# Ranking nanobody mutants against yeast YOR238W

The starting design was a 117-residue nanobody sitting against a mostly helical face of YOR238W, an uncharacterized protein from Saccharomyces cerevisiae. All structures and binding effects here were computed, not measured.

Target: MDEKVELILVPCHSIWKSSSHPSDNSVNLGQLPEYWHLAPFQYEGNDHLAFIKHGLTAIKLLLQRFDTATVIFSGSQTKKEAGAISEAQSYYFLFEKLIRYVMSNDNIDVPNFDNELRLLLKEVKNLLSSQNVNVDELFYGGSITTEEFSLDSFDNLIYSIYRFEEVNKKFPQKITIIGFAFKMPRFISCHAKAIDYPQSNITYIGIDPKPANYNQTQLSKYYDDLVQMEDKNALSLFSSDWYATKDRLLTKKRSRNPFNRTAPYAQNIFCKENGKRIEGIEDDEEYFETKIKCKMPWSSPRQ

Starting nanobody: QLQLVESGGGLVQAGGSLRLSCTASGSLYAMGWFRQGPGKEREFVAYISWSGDRTAYADSVKGRFTISRDNAKNTLYLQMNSLKSEDTAVYYCAAAELYSFIDLDVWGKGTRVTVSS

A model of the two together, with the target as the first chain:
């Protein structure tokens, strides 16, 4: 009954500001963009609402699979202006607050949530109520935890696998990733393949940002630009730097680590004995064939 | 290595106009203006896409402020009209590098705008 076999992974994208208070006596549930440390483009997409949809979708799945799944929020201390709080920890705090809010209130019509998010919150409330969920057990019992050292999407996957093992004493047999739909190819076609994770055992649930008040032409251009930017700035880079050890992706990774965090996952093959990352893999295909293929604890058995 | 330098701030009477500039040391990507008033948190003002064809504004500045860009000069602009005392703030520009998607925030040092009644 306590056999955890599924990792539900939520890659984080920002830091929620728990100390921000509305002037209108409403409660901060992450519903306004100013409650987050957002990059400029994240304001266009109302990305903060997508972050909440990702986490609520993860909790919904956990409630349906409580005996076999663990939710991991994944993201490091990436914003100097936010201080020593990780993206993952800020999500954990927000979703605990949000779940306690819906358990304490009959009216959960949160201002500034969009229609999709309102429906999702209602579904989660219904599951919590019908299953008579103990919120302390949900959040403090080991079913939801954080991975706080990831600096890019490759880290989100590989570090969360090791974090799952750290918590559950076994590697996940199944992974469900909940993130932006436009990022699916980098996770499935690049990262999962690069670490030899079986394609039949990994699923991606995509929920994209949704700009407010755009007409159809503006929406179409917005989503076209997301796909083009993802292809140009992420997918193409990871296609030639599978493990993010080369100059472009490595420089980006370093810039996201203003508090000099070092991952503590002892079995992580992408870290040296002293905890430092492996850098400068010149031939990724050779590295995969000699170090990774059929050699990971999660690899498919050789035929 | 991307550096952003704001300019054009100053003292202006309520109802007046001011134009801020942000000059980048390299190619621009998606860019925005933010501001921080006395004793307040930094807040979003305006956003412009790389191509310049999509913009977004905070409700408090809609209809009064206009964001634009000149990619030949690597320069972002904020035209501020009908200025109010509540627009008094340090204004910052922010950008992501052209070849880095969203994970690298670059900020200028800011330019001060004071609106007197």

Numbering runs sequentially along each chain, with no antibody scheme. The binder's Phe34, Phe44 and Tyr47 together covered a hydrophobic patch formed by target Pro40, Phe41 and Tyr43. Binder Arg54 made salt bridges to target Glu44 and Asp225 while lying against target Tyr214 and Tyr222. Each mutant was built on, and compared with, the best design so far, the incumbent.

## 1. Leu28Arg

Leu28Arg vs. the incumbent: predicted to be about equivalent. Leucine had no steady contact, and arginine only grazed target Lys232, perhaps too lightly for the like charges to matter. Leucine stayed.

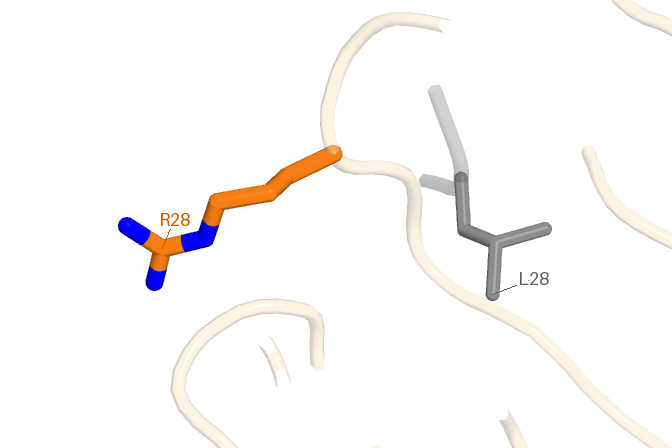
Leu28Arg, with the old side chain gray and the new one orange; target residues, blue in close-ups, are too distant to appear here. These views use one predicted model apiece and draw its polar contacts as dashes; a bond that most other predictions lack is treated as absent in the text.

## 2. Leu28Ile

Leu28Ile left predicted affinity about as it was. Isoleucine found no lasting partner either. The pose shifted, trading contacts elsewhere for no net gain, and the mutation was dropped.

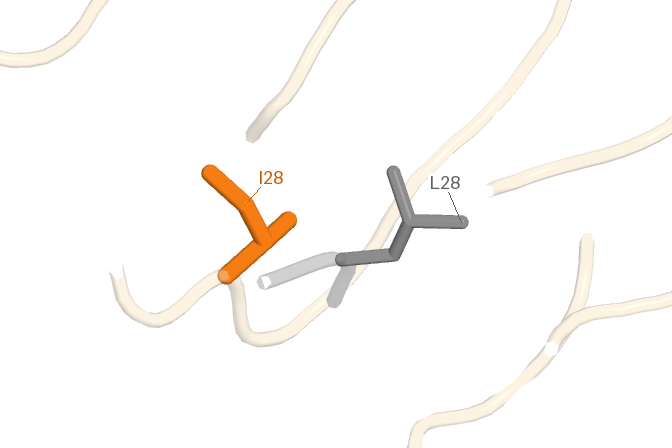
Leu28Ile, with no target residue near enough to draw.

## 3. Leu28Asp

On this prediction, Leu28Asp made binding stronger. Where leucine had been idle, aspartate formed a salt bridge with target Lys232. Charge pairing would explain why it helped when arginine and isoleucine had not, although the pose also moved and binder Glu97 gained a bridge to target Lys252. This mutant became the incumbent.

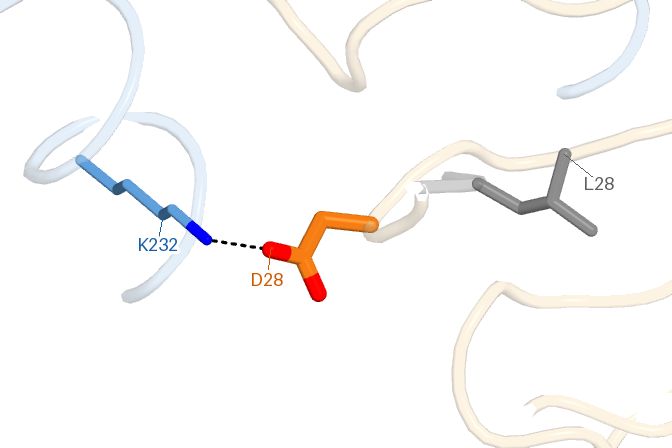
Leu28Asp beside target Lys232, with the old binder laid onto the new pose.

## 4. Tyr99Met + Ser100Gln + Asp103Glu

Next to the incumbent, Tyr99Met + Ser100Gln + Asp103Glu probably bound worse in the model. Binder Tyr99 had nestled against target Phe41, Phe182 and Leu226 and hydrogen-bonded to target Tyr222. Methionine kept only Phe182 of these, reaching instead to target Met229, Glu230 and Asn233.

Position 100 switched its hydrogen bond from target Lys252 to Arg256. Position 103 left target Arg256 for Ser14, Thr78 and Lys79, landing near the like-charged target Glu87. The lost ring or that repulsion could have been responsible, but neither was isolated. None of the three was kept.

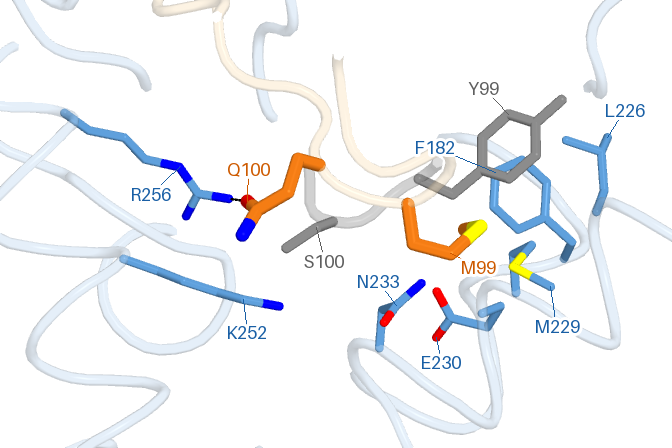
Tyr99Met and Ser100Gln among target residues including Phe182, Leu226, Met229, Lys252 and Arg256.

## 5. Asp28Ser

Asp28Ser vs. the incumbent: probably weaker, as computed. The bridge to target Lys232 disappeared, serine made no stable contact, and the nanobody sat differently. This suggested that a small polar group could not stand in for the negative charge. Aspartate stayed.

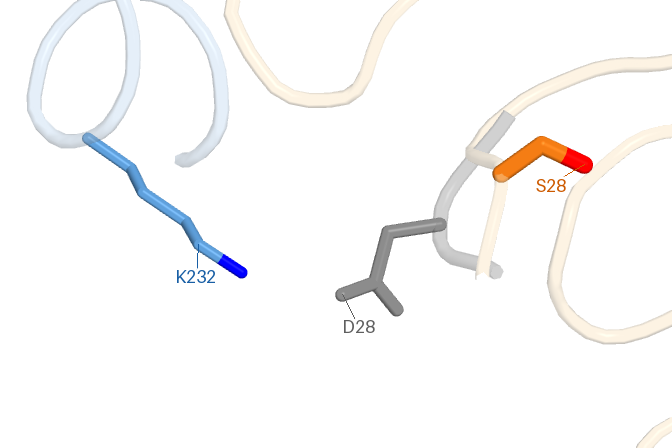
Asp28Ser with target Lys232.

## 6. Arg54Leu + Phe101Asn

Arg54Leu + Phe101Asn weakened predicted affinity. Leucine still touched target Glu44 and Tyr214 and added Gln218, Lys221 and Tyr222, but could not reproduce arginine's salt bridges to target Glu44 and Asp225. Asparagine, like phenylalanine, rested on target Arg256. The lost bridges were a plausible cause, though the paired mutation and a shifted pose blurred the attribution. Both mutations were discarded.

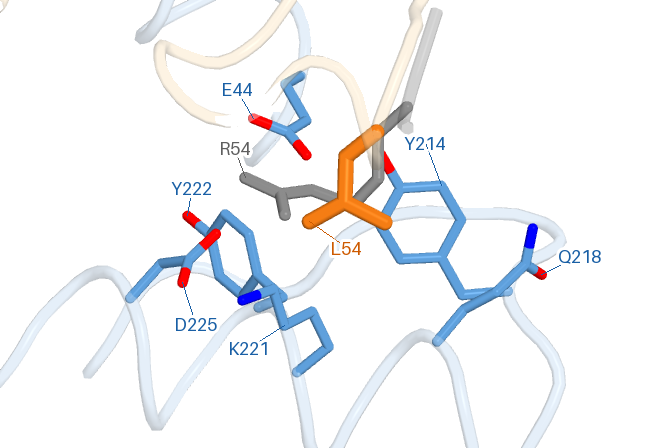
Arg54Leu with target Glu44, Tyr214, Gln218, Lys221, Tyr222 and Asp225.

## 7. Arg54His + Ser100His + Phe101Gln

On this prediction, Arg54His + Ser100His + Phe101Gln made binding far weaker. Histidine, shorter than arginine and mostly neutral, lost both salt bridges at position 54. Binder His100 exchanged serine's hydrogen bond to target Lys252 for contacts with target Phe41, Gln42 and Lys183. Position 101 moved its side chain from target Arg256 to Arg186, Asn233 and Ala234.

Binder Tyr99 also came away from target Phe41 and Leu226, so charge pairing and aromatic packing may have suffered together. The incumbent held.

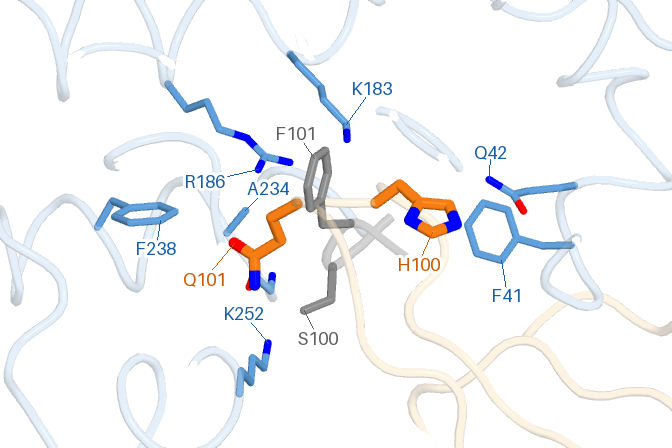
Phe101Gln and Ser100His with target residues including Phe41, Gln42, Lys183, Arg186 and Asn233.

## 8. Ala56Tyr + Phe101His + Ile102Asp

Next to the incumbent, Ala56Tyr + Phe101His + Ile102Asp was predicted to bind better. Tyrosine reached target Tyr43 and Glu44, where alanine had made no steady contact. Position 101 left target Arg256 to lie against target Phe41, Phe180 and Lys183, hydrogen-bonding to Gln42 and Asp47.

Binder Ile102 had only brushed the surface, whereas aspartate formed a salt bridge with target Arg186 and a backbone hydrogen bond to target Arg256. Any of the three could have contributed, and all were carried forward.

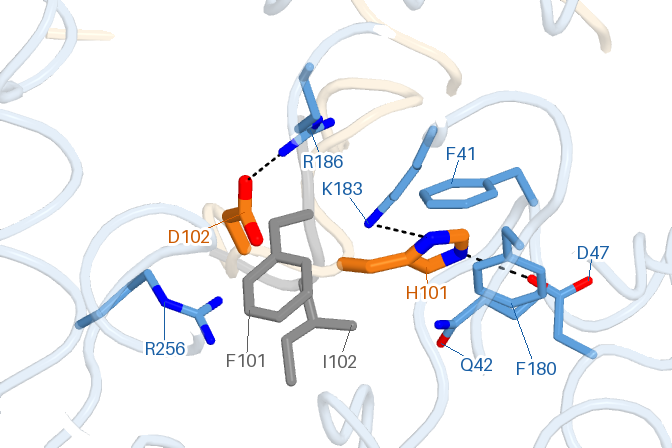
Phe101His and Ile102Asp with target residues including Phe41, Gln42, Asp47, Arg186 and Arg256.

## 9. His101Thr

His101Thr vs. the incumbent: roughly equivalent in the model. Threonine gave up histidine's contacts, including the hydrogen bonds to target Gln42 and Asp47, and settled against target Ala234, Phe238 and Leu249. Those bonds were apparently dispensable, or were offset when binder Tyr99 bonded to target Asp47 and Tyr222. Histidine remained.

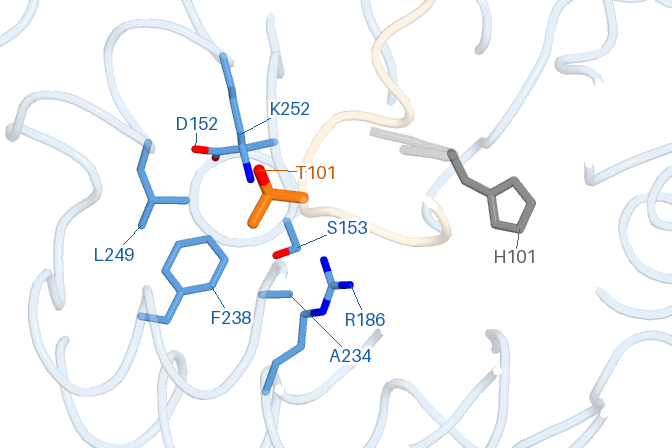
His101Thr near target Ala234, Phe238 and Leu249, with the old binder laid onto the new pose.

## 10. Leu98Trp

Leu98Trp left computed affinity essentially unchanged. Tryptophan kept leucine's contacts with target Phe41 and Met229 and added Asp225 and Leu226. The pose shifted, however, and binder Glu41 lost its bridge to target Lys17 while binder Arg42 gained one to target Glu81. The extra bulk brought no evident benefit and was not adopted.

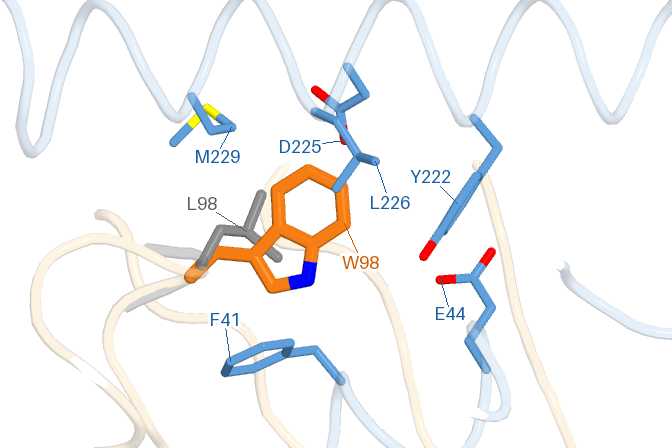
Leu98Trp with target Phe41, Glu44, Tyr222, Asp225, Leu226 and Met229.

## 11. Leu98Pro

On this prediction, Leu98Pro made binding stronger. Proline stayed against target Met229 but lost Phe41, while binder Glu97 picked up target Asn233. Those contacts hardly explained the gain. Proline restricts the backbone, so it may have steadied the CDR3 loop in a suitable shape. It joined the incumbent.

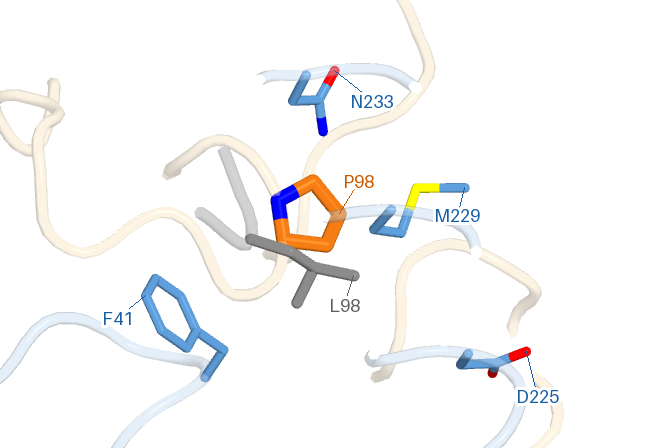
Leu98Pro with target Phe41, Asp225, Met229 and Asn233.

## 12. Tyr99Leu

Next to the incumbent, Tyr99Leu was predicted to bind about equally well. Tyrosine had sat among target Phe41, Phe182, Tyr222, Asp225, Leu226 and Met229, hydrogen-bonding to target Glu44. In a shifted pose, leucine went to target Leu237, Arg248 and Lys252. Binder His101 moved onto target Phe182 and Met229, possibly compensating for the missing ring. Tyrosine was retained.

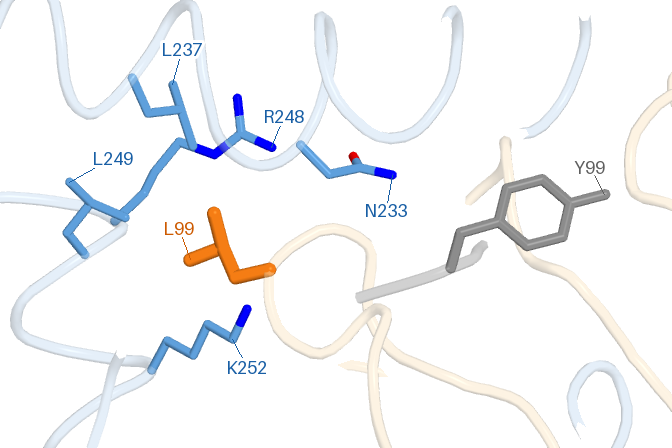
Tyr99Leu near target Leu237, Arg248 and Lys252, with the old binder laid onto the new pose.

## 13. Asp102His

Asp102His left predicted affinity about the same. In this incumbent, aspartate no longer bridged to target Arg186 and offered only its backbone hydrogen bond to target Arg256. Histidine preserved that bond, which may explain the tie despite added contacts with target Asp152, Ser153 and Arg186. Aspartate stayed.

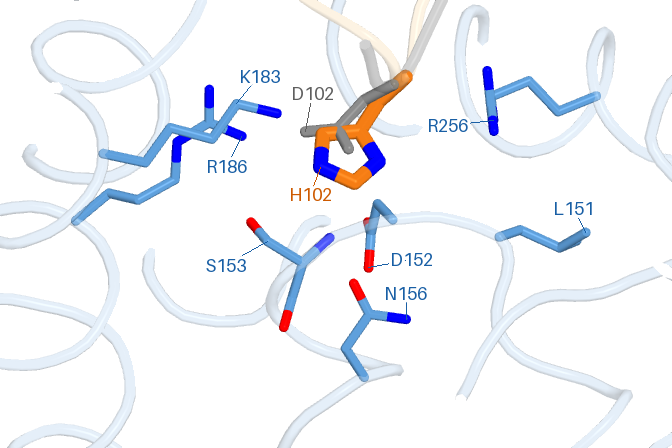
Asp102His with target residues including Asp152, Ser153, Arg186 and Arg256.

## 14. Trp50Val + Arg54Tyr + Leu104Ile

Trp50Val + Arg54Tyr + Leu104Ile vs. the incumbent: predicted weaker. Valine lost tryptophan's packing against target Gln228 and Met229. Tyrosine lay along target Tyr214, Gln218 and Lys221 but forfeited the bridges to target Glu44 and Asp225. Position 104 went from skimming target Ser255 and Arg256 to resting on Ser255. Either of the first two changes could have accounted for the decline, and the set was rejected.

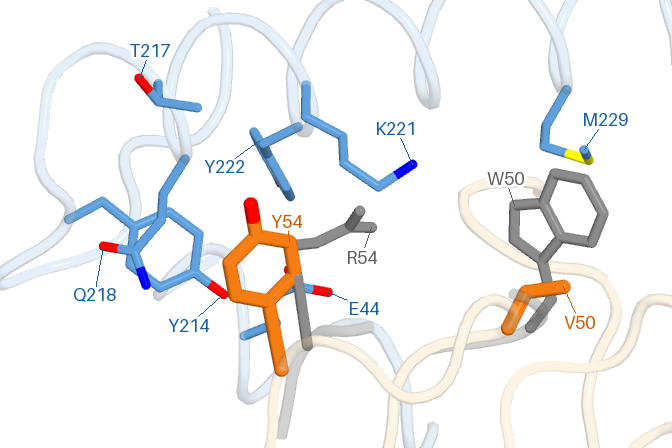
Arg54Tyr and Trp50Val with target residues including Glu44, Tyr214, Gln218, Lys221 and Met229.

## The best design and what the target wants

The best design was mutant 11, carrying Leu28Asp + Ala56Tyr + Leu98Pro + Phe101His + Ile102Asp. It ranked far above the start in the predictions, with moderate confidence in its modelled interface.

Final nanobody: QLQLVESGGGLVQAGGSLRLSCTASGSDYAMGWFRQGPGKEREFVAYISWSGDRTYYADSVKGRFTISRDNAKNTLYLQMNSLKSEDTAVYYCAAAEPYSHDDLDVWGKGTRVTVSS

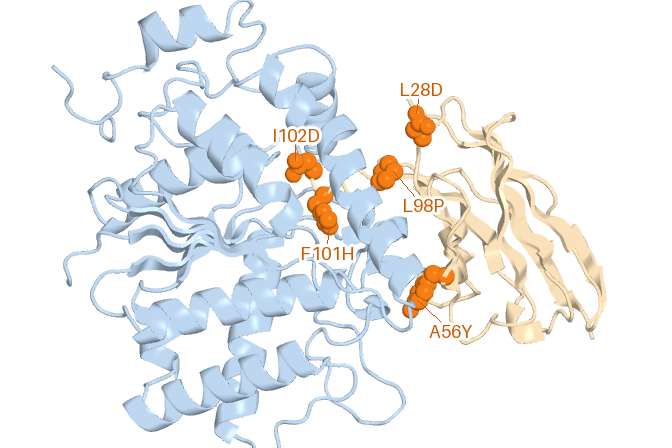
The final complex, with the target pale blue, the binder pale orange and side chains that differ from the start as orange spheres.

The predictions favored a binder that covered target Pro40, Phe41 and Tyr43 with aromatic rings, here at binder positions 34, 44, 47, 56 and 99, with binder Trp50 against target Met229. Around that patch they favored matched charges: aspartate at binder 28 for target Lys232, and arginine at binder 54 for target Glu44 and Asp225. At binder 98, proline was preferred to larger hydrophobic side chains.

Binder positions 99, 101 and 102 each tolerated the one substitution tested alone, and extra contacts did not reliably raise predicted affinity. The changes to avoid were probably removing the charge at binder 28 and, above all, replacing binder Arg54: every mutant lacking it ranked lower, although each also carried other mutations.